A nanobody against a DUF3088 domain-containing protein

The site on this DUF3088 domain-containing protein from Pseudomonadota posed a mixed chemical problem. Hydrophobic side chains on helices lay beside acidic residues and a loop of mostly small residues, so a binder had to cover nonpolar surface while also satisfying polar groups, many of them on the backbone.

Target sequence: MLFLLPPGFVDQGRREFCPECAEIWGFLHYFPAIKESLDIRYEALAHPRAGLVSLLGEGKWNCPTLVLSEGAPADEAAIKTANGRRYLGSARDIARYFASLYGTPFPRGS

Starting nanobody (VHH): EVQLVESGGGLVQAGGSLRLSCVASGISLEYRLLAWYRQPPGNERDWVALIWMTNPRYADSVKGRFTVSRDNAKNTLYLQMNSLEPEDTATYYCFDNKKDIWGQGTLVTVSS

Co-folded model of the target and the binder:
Amino acid sequence: MLFLLPPGFVDQGRREFCPECAEIWGFLHYFPAIKESLDIRYEALAHPRAGLVSLLGEGKWNCPTLVLSEGAPADEAAIKTANGRRYLGSARDIARYFASLYGTPFPRGS
Amino acid sequence: EVQLVESGGGLVQAGGSLRLSCVASGISLEYRLLAWYRQPPGNERDWVALIWMTNPRYADSVKGRFTVSRDNAKNTLYLQMNSLEPEDTATYYCFDNKKDIWGQGTLVTVSS
């Protein structure tokens, strides 16, 4: 389950976007079949982020975050655990995991 | 309602072959990351294989003996199991990564 902020939002009167989420959207634009294979959810800018809290427990969880399915294959060194769930909490780590999972190119500098 | 239904399990002698099927309903398997798992009696589920598009990957214990494939027209995932060993005895499950769902399983028993 892939949690993102919306493509645009308002913070203190300014229109903004999440740069890390934009990296993931750029990846999904390059690989639209992978976008179709994912359960994509949106969180609000503000904490607590209810979708992530319901899965990972109390905390100020980053977007993008990939919460792995129960039967998600392959362990990666960057995979973390919270509330009995495996997750990846950065665009770089998610893109590296997608490279191992889908056979896509690795993010440059990873 | 989304369901995965495995079939093709049964009793087979060592060295034999079986083909498992997993039929999906309520979803299309196209553009799905799909996997096979197995649970030996009294043990935890072990990963067997996965497939993305036409690109399979296998657990070391089954490489060269098992082949995963899909037929999107029949909305079906397959596992061809050759050169079966008694250690392959397990309940076999298919899994859809997007929905995080399992089938009910099909029992494979390999006799010596």

Numbering runs sequentially along each chain and follows no antibody scheme. All structures and binding outcomes here were computed, and none was measured. Each mutant carried one swap in the binder and was compared with the baseline, meaning the best design up to that point.

Mutant 1. Per the model, N97E moved binding sharply downward from the starting baseline. N97, in CDR3, had donated or accepted a hydrogen bond at target S69, and with glutamate there the complex could not be placed reliably. The longer, charged side chain probably suited neither the spacing of that bond nor a target loop that already carried E70.

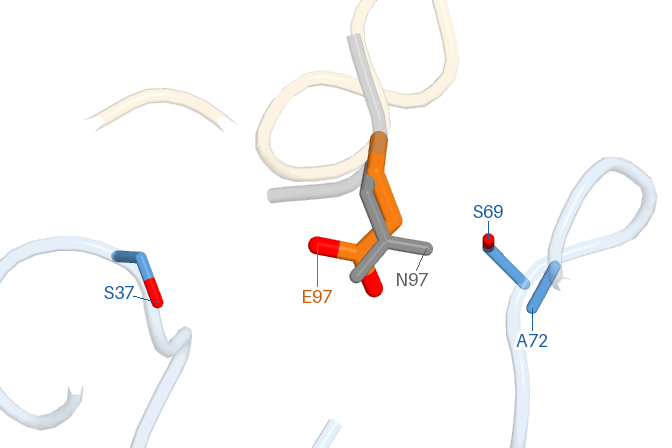
N97E is shown with the old side chain in gray, the new one in orange, and target S37, S69 and A72 in blue. These views use one predicted model apiece and draw its polar contacts as dashes; only those that persist from model to model count as bonds in the text.

Mutant 2. The predicted effect of K98Y on binding was strongly unfavorable. This CDR3 lysine had lain along target S37 and L38 and hydrogen-bonded to the backbone of E36. The tyrosine mutant gave no trustworthy arrangement, which suggested that a rigid ring could not follow the path of a slender, flexible chain.

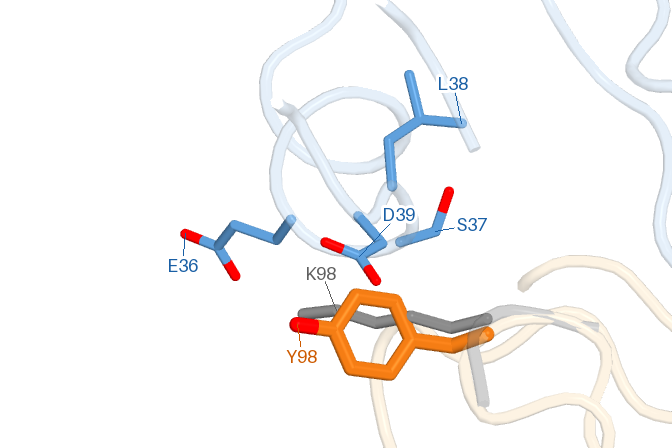
K98Y is shown beside target E36, S37, L38 and D39.

Mutant 3. For modelled binding, W52T was very harmful. The CDR2 tryptophan had bridged two helical stretches of the target, touching A33, I34 and S37 on one side and Y102 on the other. Threonine left the docking uncertain, presumably because it was far too small to span that surface.

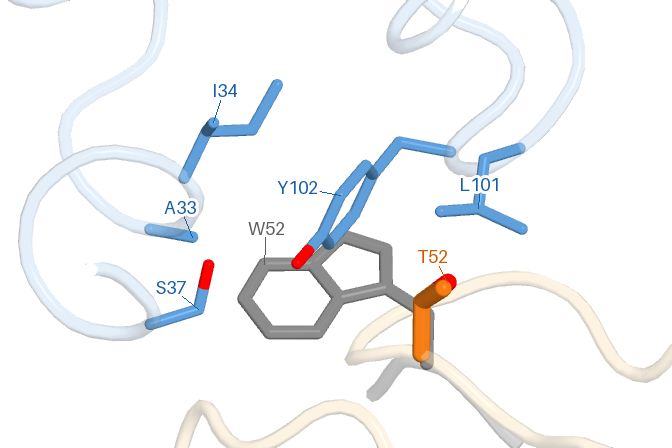
W52T is shown among target A33, I34, S37, L101 and Y102.

Mutant 4. In this model, Y31D appeared to leave the nanobody much worse at binding. Y31, in CDR1, had rested against target A33 and E36, and no dependable complex emerged with aspartate. Losing the broad ring was a likely cause, perhaps compounded by bringing a negative charge toward E36.

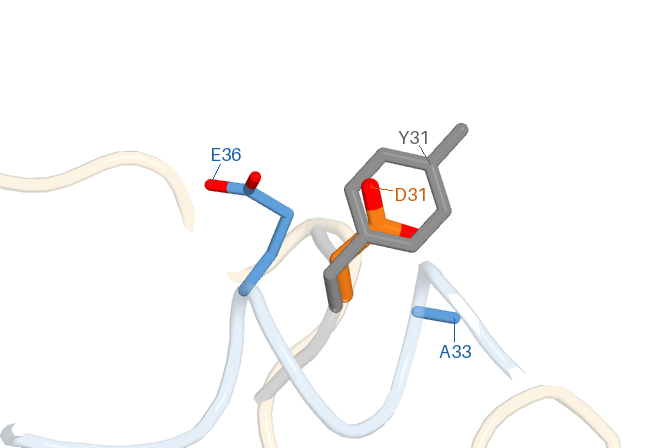
Y31D is shown next to target A33 and E36.

Mutant 5. R57N brought predicted affinity down. The CDR2 arginine had reached the backbone of target S100 with a hydrogen bond, whereas asparagine only grazed that residue. An amide can donate hydrogen bonds too, so the trouble was probably its shorter reach.

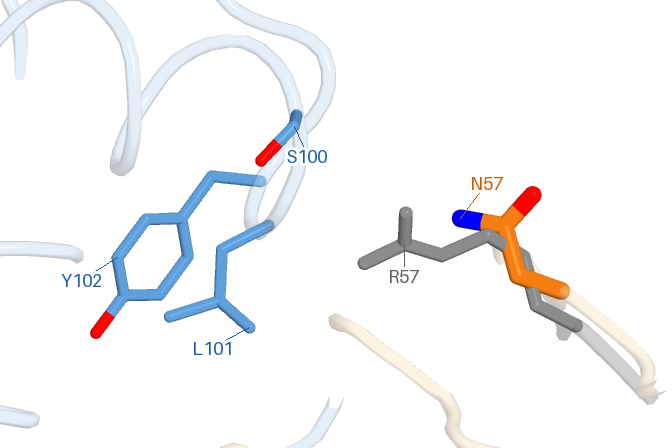
R57N is shown with target S100, L101 and Y102.

Mutant 6. Against the baseline, L50F likely won on predicted binding. Leucine at this CDR2 position had only brushed target P73, while phenylalanine settled against both P73 and L101. The larger ring seemed to fill spare room between loop and helix, where proline and leucine offered good nonpolar partners. This mutant became the baseline.

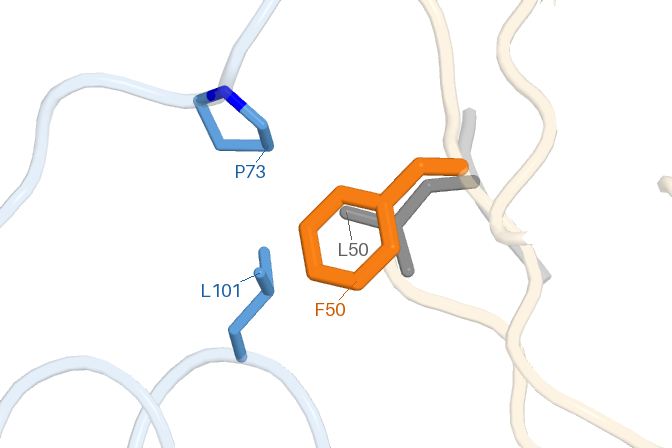
L50F is shown beside target P73 and L101.

Mutant 7. With F95L, computed binding fell far below the new baseline. F95, in CDR3, had covered target S69 and G71, and the leucine mutant found no convincing position on the target. Glycine leaves its backbone accessible to a flat ring, and a branched aliphatic side chain was probably a poor substitute.

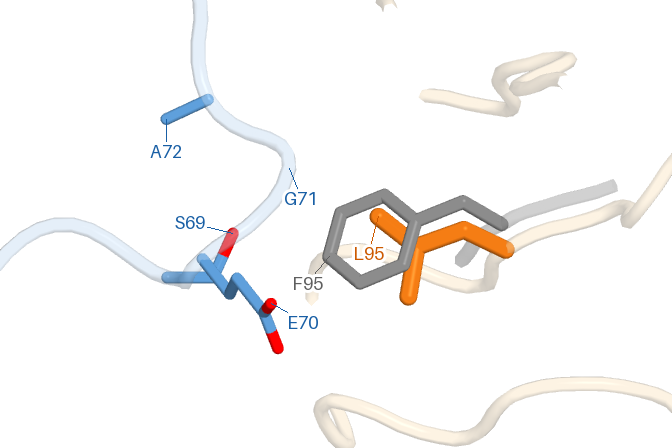
F95L is shown against target S69, E70, G71 and A72.

Mutant 8. The calculated effect of F95H was also strongly unfavorable. Histidine kept just a glancing contact with target S69, where phenylalanine had covered S69 and G71, and binder L33 lost its contact with target Y102. Flatness alone was apparently insufficient, and the position seemed to need the size and hydrophobicity of the phenyl ring as well.

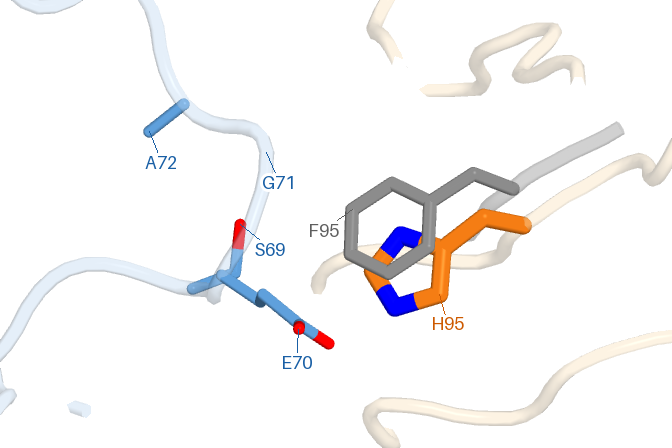
F95H is shown against target S69, E70, G71 and A72.

Mutant 9. K98N did serious harm to predicted binding. The model could no longer settle on a complex once the lysine that met target E36, S37 and L38 was gone. Asparagine remained a hydrogen-bond donor, but it lacked the length and positive charge of lysine, either of which might have mattered near this acidic stretch.

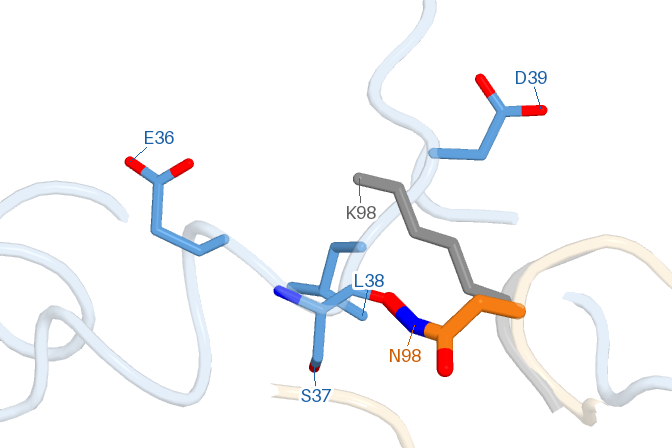
K98N is shown beside target E36, S37, L38 and D39.

Mutant 10. L33F appeared to make the nanobody a much poorer binder in the model. The CDR1 leucine had nestled against target L101 and Y102, and phenylalanine yielded no reliable structure of the pair. Since both side chains are hydrophobic, I suspect that the ring was too bulky or the wrong shape for the space.

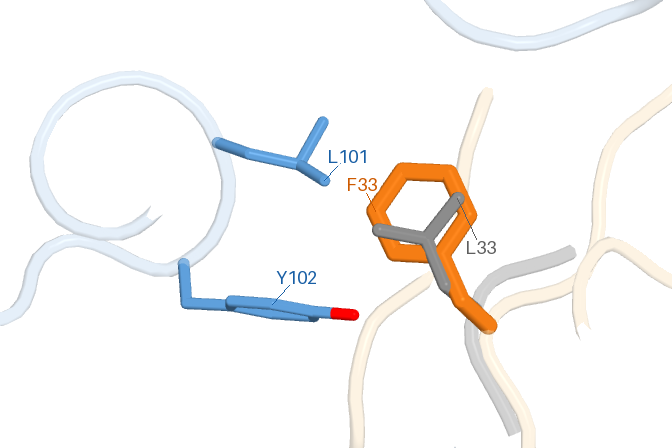
L33F is shown next to target L101 and Y102.

Mutant 11. Y31R sent predicted affinity steeply down. Arginine kept the tyrosine's contacts with target A33 and E36 and even added a salt bridge to E36, but binder L33 came away from target Y102. An ion pair has to pay for shedding water, and this one apparently could not make up for the missing ring and the disturbed packing.

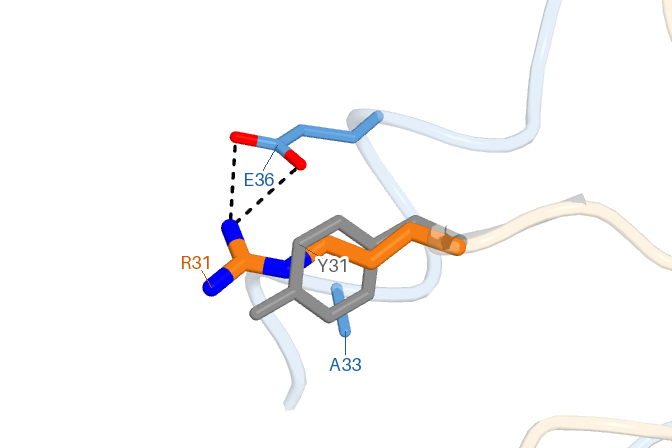
Y31R is shown with target A33 and E36.

Mutant 12. Y31D, now made on the baseline carrying F50, likely lost by a wide margin on computed binding. This time a complex could be modelled, in which aspartate still touched target A33 but had given up the tyrosine's contact with E36. That was consistent with a side chain both too short and unfavorably charged.

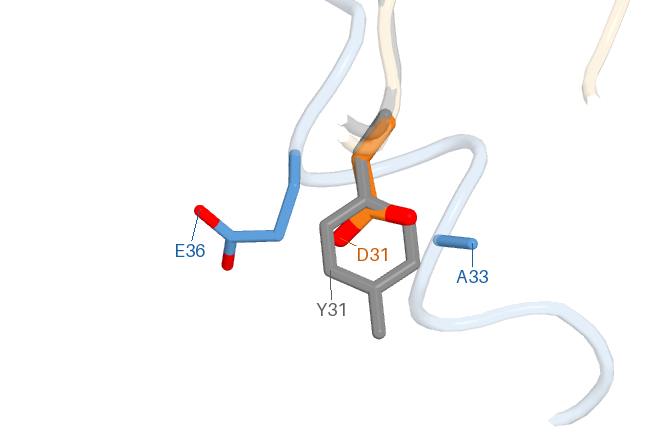
Y31D is shown with target A33 and E36.

Mutant 13. Per the model, binding dropped a long way after Y31T. With the tyrosine removed from target A33 and E36, the binder's placement became uncertain. Threonine is neutral, so charge could not explain every loss at this position, and the simplest common reason was the absence of the aromatic ring.

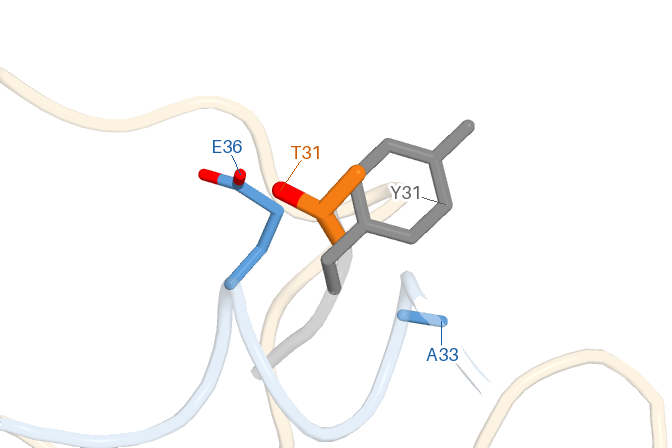
Y31T is shown beside target A33 and E36.

Mutant 14. The predicted effect of D100E was heavily unfavorable. The CDR3 aspartate had touched target S69 and E70 and hydrogen-bonded to the E70 backbone, despite their like charges. Glutamate kept S69 and formed a salt bridge with target R85, but let go of E70, and binder W102 lost both its hydrogen bond and its packing there. The extra methylene seemed to trade a well-fitted hold on the loop for a less useful ion pair.

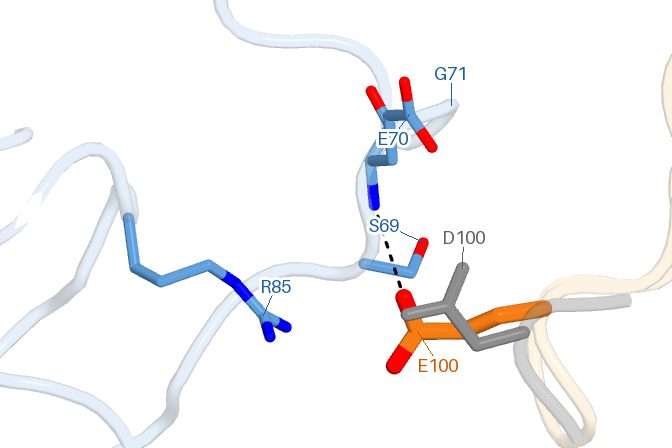
D100E is shown among target S69, E70, G71 and R85.

Mutant 15. For modelled binding, W52F was very damaging. Phenylalanine met the same target residues as tryptophan, namely A33, I34, S37 and Y102, so the contacts did not explain the loss. The broader indole may simply have covered them more fully.

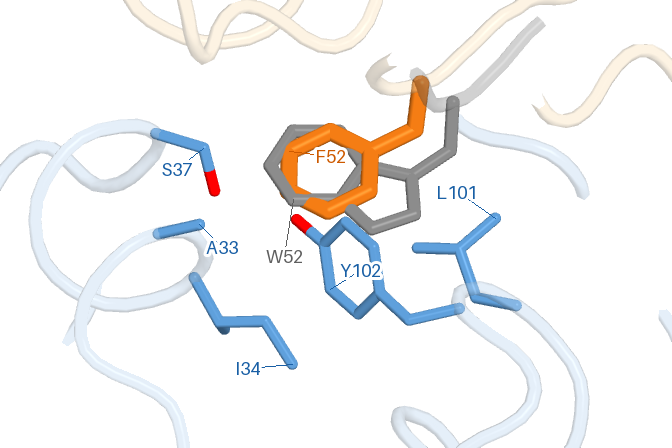
W52F is shown among target A33, I34, S37, L101 and Y102.

Mutant 16. In the model, K98S appeared to leave the nanobody far less able to bind. No credible complex replaced the one in which lysine ran past target S37 and L38 and bonded to the E36 backbone. Together with tyrosine and asparagine, serine suggested that a polar group could not stand in for a long, flexible, positively charged chain.

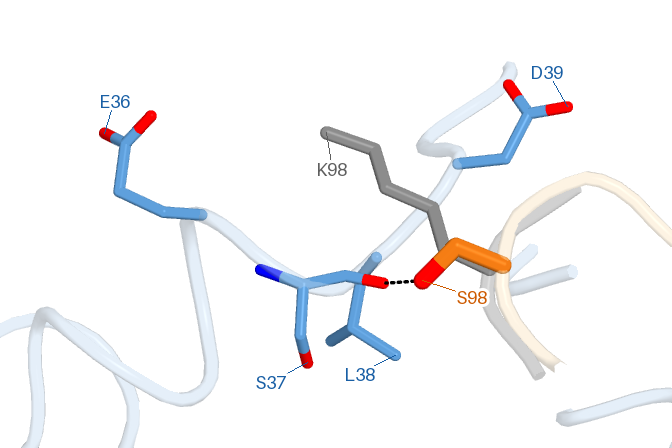
K98S is shown beside target E36, S37, L38 and D39.

Mutant 17. F50Y took predicted affinity up. Tyrosine preserved the ring's contacts with target P73 and L101 and added hydrogen bonds to the backbone of S100 and L101. Carbonyls near the end of a helix often lack partners within it, and the new hydroxyl plausibly supplied one without sacrificing packing. Y50 was carried forward in the new baseline.

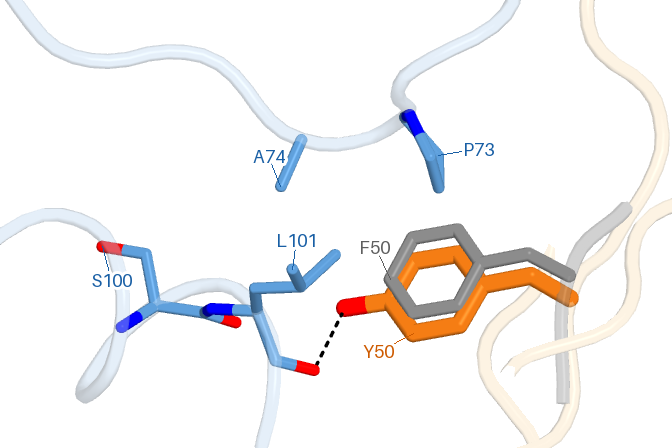
F50Y is shown with target P73, A74, S100 and L101.

Mutant 18. Against that baseline, L33K likely lost heavily on predicted binding. L33 by then touched target P73 as well as L101 and Y102, and the lysine mutant could not be docked with any certainty. Burying a charge there was probably costly, and taken with the phenylalanine result, this pointed to a snug, nonpolar space.

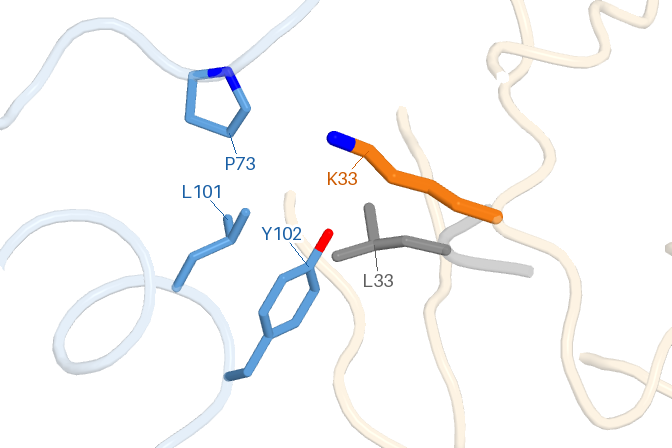
L33K is shown next to target P73, L101 and Y102.

Mutant 19. After Y50T, modelled binding moved sharply downward. Threonine scarcely reached target P73 and lost the tyrosine's packing against L101 and its backbone hydrogen bonds. Binder L33 and W47 also lost contact with P73, which suggested that the ring had helped seat its neighbors around the proline.

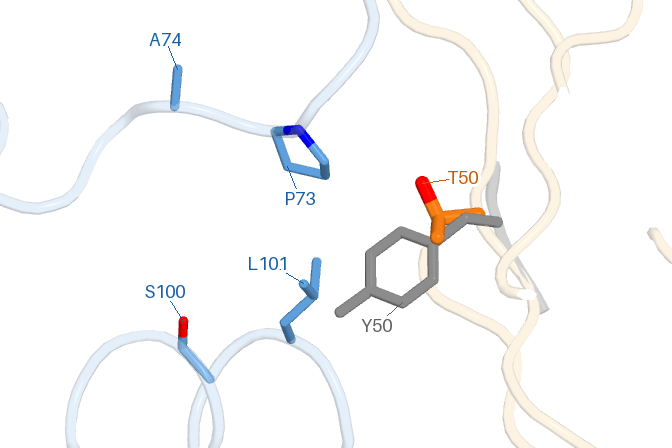
Y50T is shown with target P73, A74, S100 and L101.

The best design was mutant 17, which differed from the start only by L50Y, reached through phenylalanine. Its predicted binding was far better than that of the starting nanobody, and its interface was modelled with confidence.

Final sequence: EVQLVESGGGLVQAGGSLRLSCVASGISLEYRLLAWYRQPPGNERDWVAYIWMTNPRYADSVKGRFTVSRDNAKNTLYLQMNSLEPEDTATYYCFDNKKDIWGQGTLVTVSS

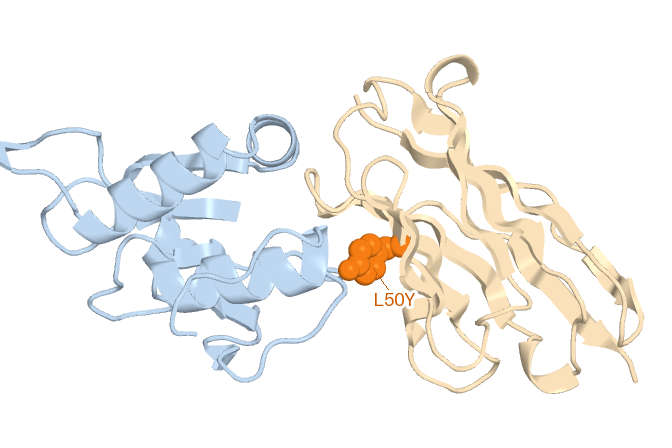
The whole final complex is shown with the target in pale blue, the binder in pale orange and the L50Y side chain as orange spheres.

Overall, the predictions favored a binder with closely fitted rings and hydrogen bonds to the target's backbone. At binder position 50 they favored tyrosine, whose ring met target P73 and L101 while it bonded to the backbone of S100 and L101. Across the target's helices they preferred tryptophan at binder position 52, tyrosine at 31 and leucine at 33, with the long side chains of R57 and K98 reaching backbone partners.

Along the target loop from S69 to G71, they favored the binder's hydrophobic F95 and its short, polar N97 and D100. Framework residues Y37, W47 and W102 also contacted the target, although they were never swapped. The predictions argued against shrinking or removing the rings, adding bulk or charge at 33, shortening 57, replacing the lysine at 98 or putting glutamate at 97. They also argued against gaining a salt bridge at the expense of existing packing, since both mutants that did so were expected to bind far worse.